# Designing a minibinder against the outer membrane lipoprotein Blc

The target, Blc, is a bacterial lipocalin. The surface covered by the binder combines a greasy, aromatic loop with a neighboring strand region rich in positive charge. A binder here must bury hydrophobic side chains while finding suitable partners for lysines and arginines. The binder is an 88-residue helical minibinder.

Target sequence: MKNLSPLTIVDKVDLSRYLGNWYEIARYPNRFQKGCLKSRATYAMREDGRIAVINECTDEKTGKLRQAKGKAWVVDTTTNAKLKVSFFWPFSGDYWIVELGRDYEYAVIGHPKRTYLWILSRETVMGDDLFDAIVSRLAKQGYDPSRLIRTDHS

Starting design: MKKVSREELLEFLKGMIENYGIEDMLKGMSVEEIAKLFQEGFKNASKEDLSNMAFFMRDIDPEKIEAIFEFFKKNPEELKKLVEEIFK

Modelled complex:
């Protein structure tokens, strides 16, 4: 196994503050978002204590809304920063909150093998200084910033 | 067209495993445990699961995805054989 630095995650997430709407600012390429424009997510608390997940995008060919609806759950209650997400139970993937703005204004979602990456914001635009700082920190954790695709919501 | 070739079924399963980040989930599981997981998933698959899969596998015709889901739901032993082939 290559000697990667341990992936830093947020010490503690208040899940109630984390819920709501998030816009994708940038991501690594992945097959399940191929042809998606203006990607965004909404998280809400479910009656069973899991988190409802609605991922949305605009289809680049038709201009129509596309949705996937899943669920997420915390696997580390010490931090609430390591979750599993599933869109077809019982299959799931890792969702690790590796950065979170002090006011929950942005979040960075990673994976223990650095195979997935998202930069999320409550707003459709992120300032360049903040974005550059996030990218710099991610590079130190073994992510490759040159792989990032910027998402335009205009 | 409602029928699905064995090759299409096998490639669909490989696609799920390789492209949706579940390889790590499956690490350390026996082949028997993996087959049971897939059987349980397709046995209980909902219309939402089908819709999600159509979202994630955009390059596959939605009617083909539906046919694959229907096949695996109705043929759990064939699903098991295909899973065992992938992991042997």
């Amino acid at each position: 196994m290559k000697n990667l630095s341990p992936l830093t995650i947020v010490d503690k997430v208040d899940l109630s503050r984390y819920l709501g709407n998030w816009y994708e600012i940038a991501r690594y390429p992945n097959r399940f978002q191929k042809g998606c424009l203006k990607s965004r997510a909404t998280y809400a608390m479910r009656e069973d204590g899991r988190i409802a997940v609605i991922n949305e995008c605009t289809d680049e060919k038709t201009g129509k809304l596309r949705q996937a609806k899943g669920k997420a759950w915390v696997v580390d209650t010490t931090t609430n920063a390591k979750l599993k997400v599933s869109f077809f139970w019982p299959f799931s993937g890792d969702y690790w909150i590796v950065e979170l703005g002090r006011d929950y204004e942005y979040a960075v979602i990673g994976h223990p093998k650095r195979t997935y990456l998202w930069i999320l914001s409550r707003e459709t635009v992120m300032g360049d200084d903040l974005f550059d700082a996030i990218v710099s920190r991610l590079a130190k954790q073994g992510y490759d910033p040159s792989r990032l695709i910027r998402t335009d919501h205009s | 067209m409602k029928k699905v070739s064995r090759e299409e079924l096998l490639e669909f399963l490989k696609g799920m495993i390789e492209n949706y980040g579940i390889e790590d989930m499956l690490k350390g599981m026996s082949v028997e445990e993996i087959a049971k997981l897939f059987q349980e998933g397709f046995k209980n698959a909902s219309k939402e699961d089908l819709s999600n899969m159509a979202f994630f596998m955009r390059d596959i015709d939605p009617e083909k995805i539906e046919a694959i889901f229907e096949f695996f739901k109705k043929n759990p032993e064939e699903l098991k054989k295909l899973v065992e082939e992938i992991f042997k």

The target's loop from Phe87 to Ser92 formed the greasy center, with Arg31 and Phe32 on another loop nearby. Lys113 supplied charge at one edge; Asp59, Arg66 and Lys69 lay on the strands. In the starting design, the binder's helices 1 to 4 supplied most of the contacts. Both the structures and the binding effects described here were computed, not measured: plausible, but still predictions.

Each design was compared with the incumbent, the best design up to that point, which at first was the starting design.

## G41L/N52Q

Gly41, on helix 3 of the binder, only grazed the target's Phe88, Trp89 and Pro90. Asn52, on helix 4, packed against Ala68 and Phe87, and its side chain hydrogen-bonded to the backbone of Lys69 and Phe87. This design replaced both residues with longer ones.

Predicted binding was greatly reduced, and the incumbent stayed. Neither new side chain could be placed with confidence, so there were no reliable contacts to explain the drop, and the two mutations could not be separated.

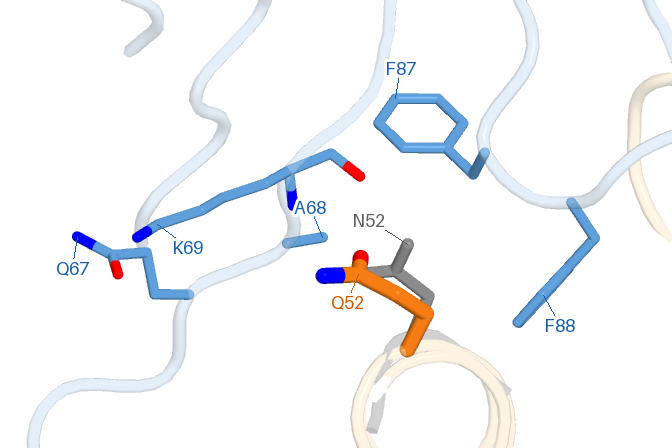
Close-up of N52Q, with the old side chain in gray, the new one in orange and the target's Gln67, Ala68, Lys69, Phe87 and Phe88 in blue. In every panel, a dashed line is a polar contact in that particular model; the text goes by what most predictions agree on, which may be fewer bonds.

## F42Y

Phe42, on helix 3, packed against the target's Phe88. Tyrosine kept the aromatic ring but added a polar hydroxyl.

The design ranked far worse in predicted binding, leaving the incumbent in place. The model gave no dependable position for Tyr42. One likely reason is that the hydroxyl was poorly suited to a greasy contact.

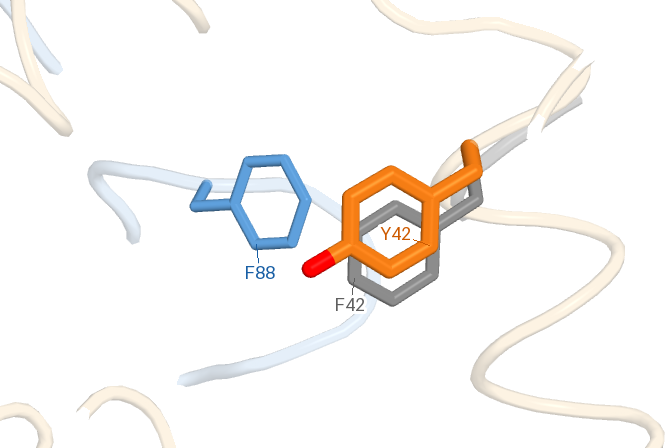
Close-up of F42Y beside the target's Phe88.

## F42Y/E48R

The same tyrosine was combined with a charge reversal at Glu48, a helix 4 residue with only slight contact to the target's Lys69.

Predicted affinity was again much lower than the incumbent's, which was retained. This time Tyr42 did pack against Phe88, so keeping that contact was not enough. Arg48 packed on Lys69 but also sat near the target's Arg46, where like charges probably did not help. Since F42Y alone had also ranked far worse, the share due to E48R remained unclear.

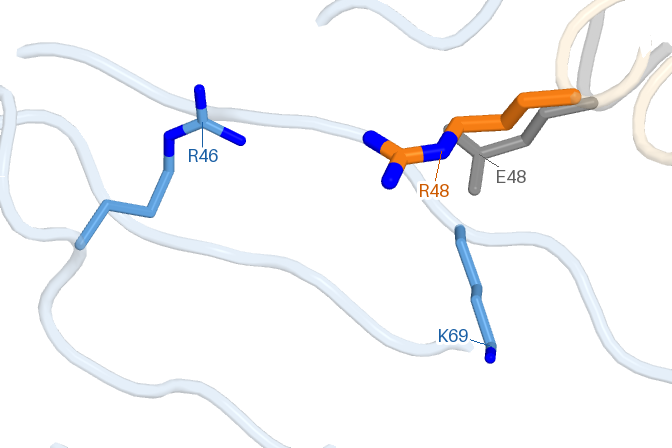
Close-up of E48R with the target's Arg46 and Lys69.

## D49M

Asp49, on helix 4, packed against Phe88 despite its negative charge. Methionine offered a longer, hydrophobic side chain at the same place.

Predicted binding was essentially unchanged, and the incumbent was kept. Met49 touched Trp89 as well as Phe88, yet the wider contact brought no clear predicted gain. The contacts alone did not show what offset it.

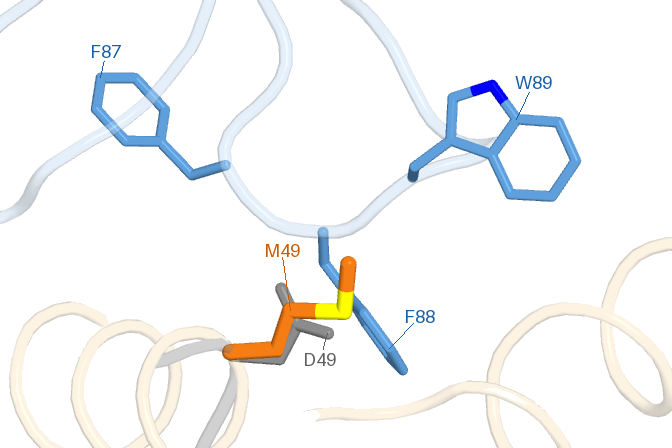
Close-up of D49M with the target's Phe87, Phe88 and Trp89.

## G41V/F56G

Here Gly41, with its light touch on Phe88, Trp89 and Pro90, became valine. Phe56, a helix 4 residue packed against the target's Phe32, Ala68 and Phe87, became glycine.

The design ranked worse in predicted binding, so neither mutation was carried forward. Val41 gained packing on Phe88, Pro90 and Phe91, while Gly56 kept only faint contact with Arg31 and Phe32. Elsewhere, the binder's Leu37 lost Phe91 and Asp24 lost its packing on Lys113. The lost hydrophobic contact may have outweighed the gain at position 41, but the pair did not isolate a cause.

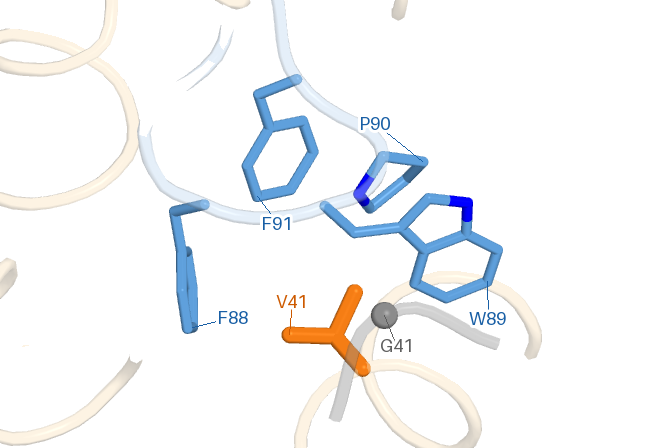
Close-up of G41V with the target's Phe88, Trp89, Pro90 and Phe91.

## I22E/R58I

Ile22, on helix 2, packed against the target's Phe91. Arg58, in a binder loop, packed on Gly35 and Arg66 and formed a salt bridge with Asp59, although its charge also lay near that of Arg66. This design put a charge at the first position and a hydrophobic side chain at the second.

Predicted affinity decreased sharply, and the incumbent stood. The whole pose shifted. Glu22 hydrogen-bonded to the target's His111 but approached Asp94, another negative charge; Ile58 packed on Lys34. Phe42 moved from Phe88 to Trp89. Swapping a greasy contact for a charge at position 22 was a plausible contributor, though the double mutation left this unproven.

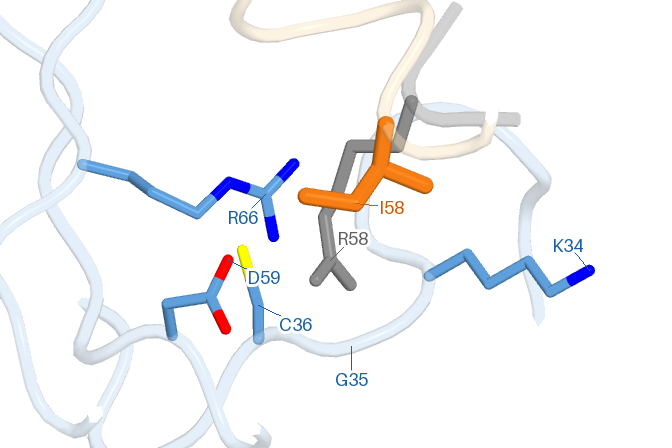
Close-up of R58I with the target's Lys34, Gly35, Cys36, Asp59 and Arg66.

## G21W/I22H

Gly21, in the loop before helix 2, brushed the target's Ser92, Gly93 and Tyr116. It became tryptophan, while Ile22, still packed on Phe91, became histidine.

In predicted binding, this design ranked far worse than the incumbent, which did not change. Trp21 found no steady partner on the target. His22 packed on Ser92 and its side chain hydrogen-bonded to that residue's backbone, but the contact with Phe91 was gone. Losing hydrophobic packing probably cost more than the new polar contact returned, although Trp21 may also have played a part.

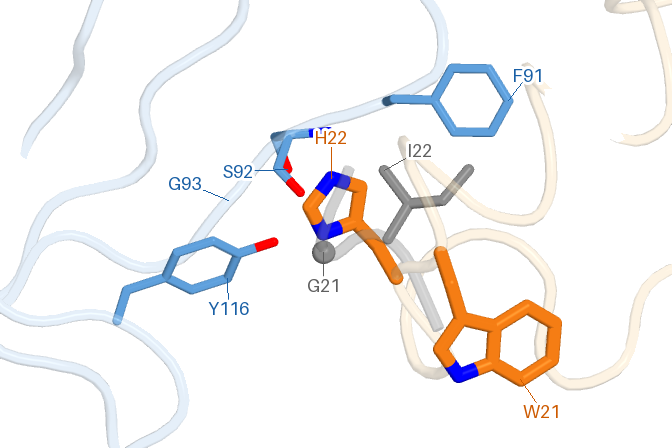
Close-up of G21W/I22H with the target's Phe91, Ser92, Gly93 and Tyr116.

## K27E

Lys27, in a binder loop, sat close to the target's Lys113, placing two positive charges near each other. Glutamate reversed the binder's charge.

Predicted binding was improved, and K27E entered the incumbent. Glu27 formed a salt bridge with Lys113, so the likely reason was simple: attraction replaced repulsion. The binder's Phe55 lost its packing on Cys36, but this did not cancel the predicted gain.

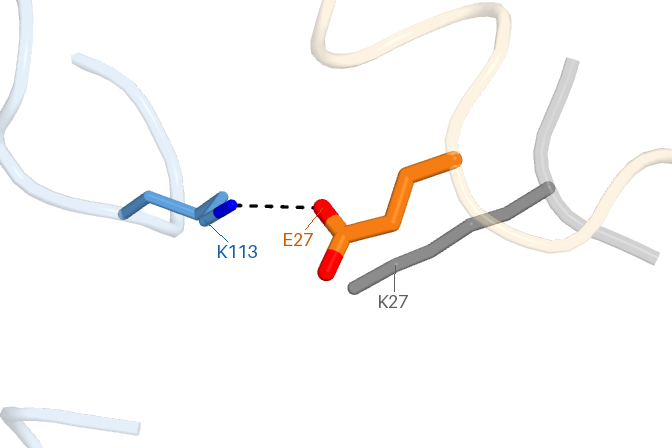
Close-up of K27E with the target's Lys113.

## N19D/F42L

With Glu27 now in the background, this design changed Asn19, a helix 1 residue packed on the target's Arg31, to aspartate. It also changed Phe42, still against Phe88, to leucine.

Predicted affinity was far lower, and the incumbent remained. Asp19 gained a salt bridge with Arg31, and Leu42 still packed on Phe88. The loss of the aromatic ring at position 42 may have mattered, but the pair could not establish that.

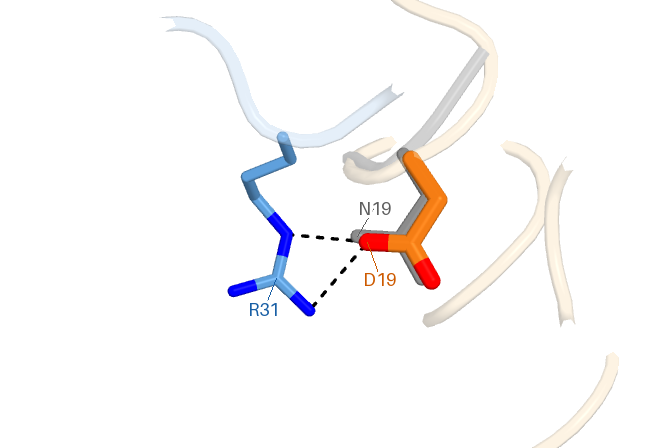
Close-up of N19D with the target's Arg31.

## M16F/I22L

Met16, on helix 1, packed against Phe88 and Phe91, and Ile22 packed against Phe91. Both were exchanged for other hydrophobic residues: phenylalanine and leucine.

The design ranked better in predicted binding, so both mutations joined K27E in the incumbent. Phe16 and Leu22 kept the same target partners as their predecessors, and Phe55 regained Cys36. Tyr20, however, lost its packing on Phe87 and its hydrogen bonds to the backbone of Phe87 and Phe88. An aromatic side chain at position 16 may have suited the two target phenylalanines better, but the gain belonged to the pair.

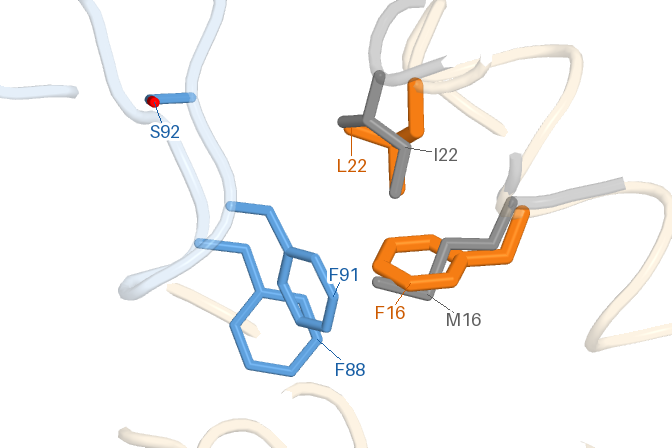
Close-up of M16F/I22L with the target's Phe88, Phe91 and Ser92.

## G21M/L22K

Gly21 now only brushed Tyr116, while the newly installed Leu22 packed on Phe91. They became methionine and lysine.

Predicted binding was reduced, and the incumbent kept both original residues. Met21 took up packing on Phe91, but Lys22 had only slight contact with the target's Lys113, and Asp24 lost a hydrogen bond to Thr115. A positive charge near Lys113 was a likely drawback, though Met21's effect was not isolated.

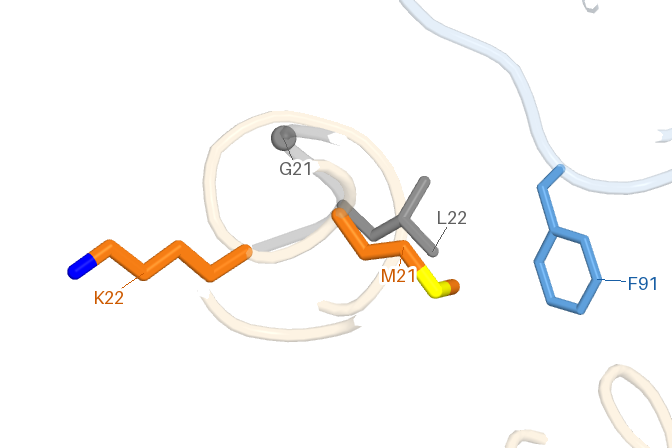
Close-up of G21M/L22K near the target's Phe91, with the old binder laid onto the new pose.

## E18W/R58E

Glu18, on helix 1, packed on Arg31 and formed a salt bridge with it. Arg58 had its salt bridge with Asp59, but lay near the positive charges of Lys61 and Arg66. This design made the first residue aromatic and reversed the charge of the second.

The predicted ranking was about the same, and the incumbent was retained. Trp18 packed on Arg31 and hydrogen-bonded to it through the binder's backbone; Glu58 packed on Lys34. Glu23 formed a new salt bridge with Arg31, which may have compensated for the one lost at position 18.

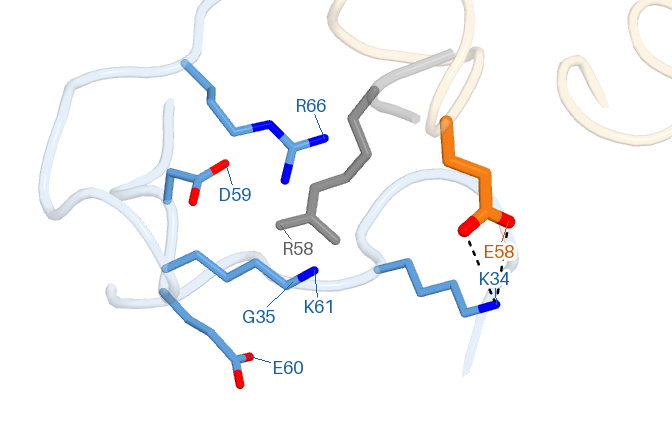
Close-up of R58E with the target's Lys34, Gly35, Asp59, Glu60, Lys61 and Arg66.

## E48Q

Glu48 packed on Lys69 in the incumbent. Glutamine removed its charge while keeping a similar size.

Predicted affinity stayed about level, so the incumbent was not replaced. Gln48 packed on Lys69 just as before, which suggests that the contact depended little on the negative charge.

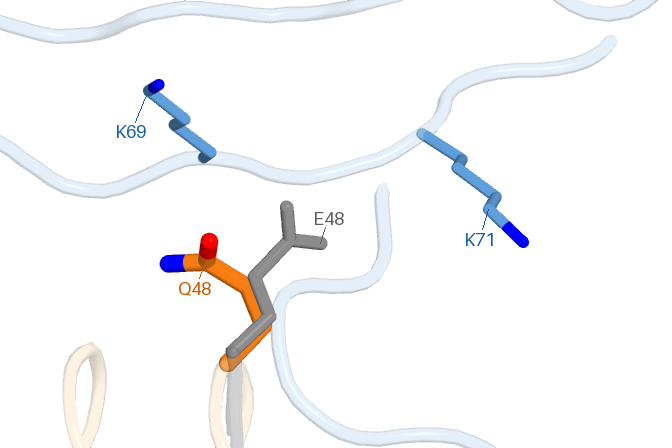
Close-up of E48Q with the target's Lys69 and Lys71.

## L22M/F56Y

Leu22, packed on Phe91, became methionine. Phe56, packed on Phe32 and Phe87, became tyrosine.

This design ranked far worse in predicted binding, and the incumbent was unchanged. Yet Met22 still packed on Phe91, while Tyr56 kept both aromatic partners, added Ala68 and hydrogen-bonded to the target's Asn55. Asp24 lost its hydrogen bond to Thr115 and came near Asp94, a like charge. That may have hurt, but the contacts did not account convincingly for so large a drop.

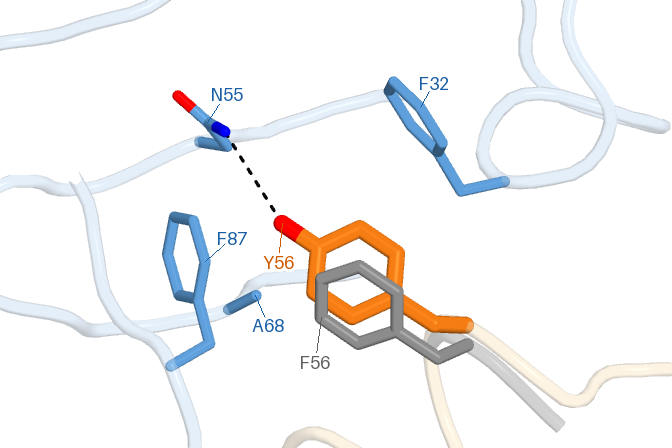
Close-up of F56Y with the target's Phe32, Asn55, Ala68 and Phe87.

## F56A

Phe56 was changed alone, from a large aromatic side chain to a small one. Its partners in the incumbent were Phe32 and Phe87.

Predicted binding was nearly unchanged, and the incumbent kept phenylalanine. Ala56 still packed on Phe32. Tyr20 and Asn52 gained packing on Phe87, perhaps making up for the contact that Phe56 had supplied, although Phe55 lost Cys36.

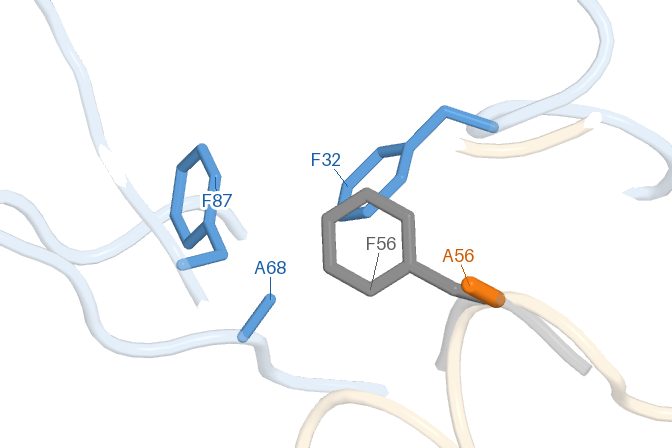
Close-up of F56A with the target's Phe32, Ala68 and Phe87.

## M53T

Met53, on helix 4, packed against Phe88. Threonine was shorter and more polar.

The design ranked about the same as the incumbent in predicted binding and was not adopted. Thr53 made only slight contact with Phe88, but Tyr20 gained packing on both Phe87 and Phe88, which may have balanced the loss.

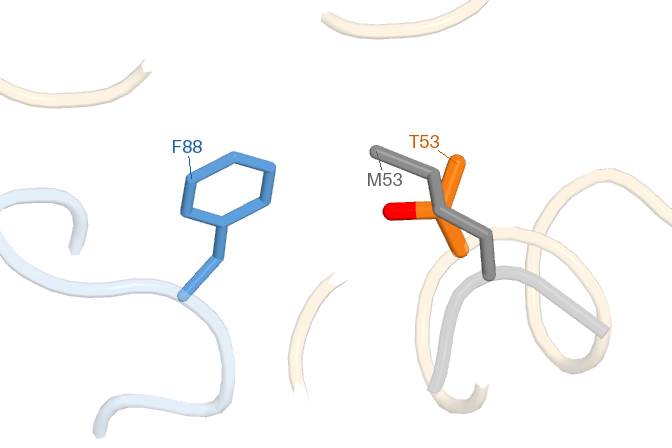
Close-up of M53T with the target's Phe88.

## The best design

The best design carried M16F, I22L and K27E, and ranked far better than the starting design in predicted binding. Its modelled interface was confident. Phe16 and Leu22 packed into the aromatic loop, while Asp24 and Glu27 both formed salt bridges with Lys113.

Final design: MKKVSREELLEFLKGFIENYGLEDMLEGMSVEEIAKLFQEGFKNASKEDLSNMAFFMRDIDPEKIEAIFEFFKKNPEELKKLVEEIFK

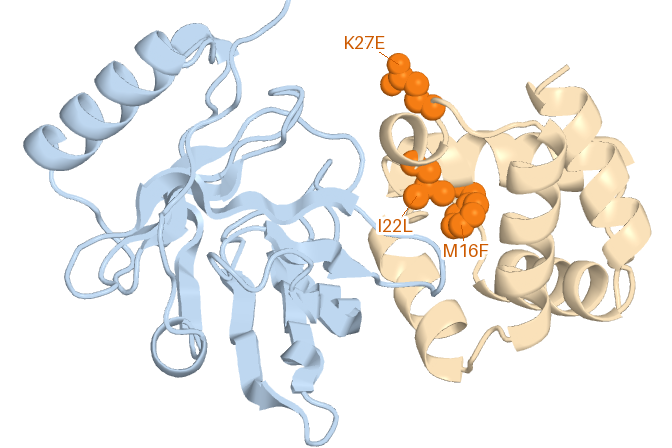
The whole final complex, with the target in pale blue, the binder in pale orange and the side chains that differ from the start as orange spheres.

## What this target wants from a binder

The predictions favored a hydrophobic center. Position 42 called for phenylalanine against Phe88: tyrosine alone ranked far worse, and leucine did so alongside N19D. At position 22, isoleucine and leucine served well against Phe91. Glutamate, histidine and lysine all appeared in weaker-ranked pairs, as did methionine, so hydrophobicity alone may not have been enough. Phenylalanine at position 16 was favored as part of a successful pair.

At the charged edge, the clearest lesson was to place an acid at position 27, facing Lys113, and to avoid a lysine there. Asp24 met the same target lysine and was worth keeping, though it was never varied.

Gly41 and Asn52 also deserved caution, since their replacements appeared only in designs predicted to be weaker, always with a second mutation. Positions 48, 49 and 53 tolerated the single changes E48Q, D49M and M53T, and position 56 tolerated alanine. The predictions therefore favored protecting the aromatic contacts and matching charge at Lys113 before adjusting these more forgiving sites.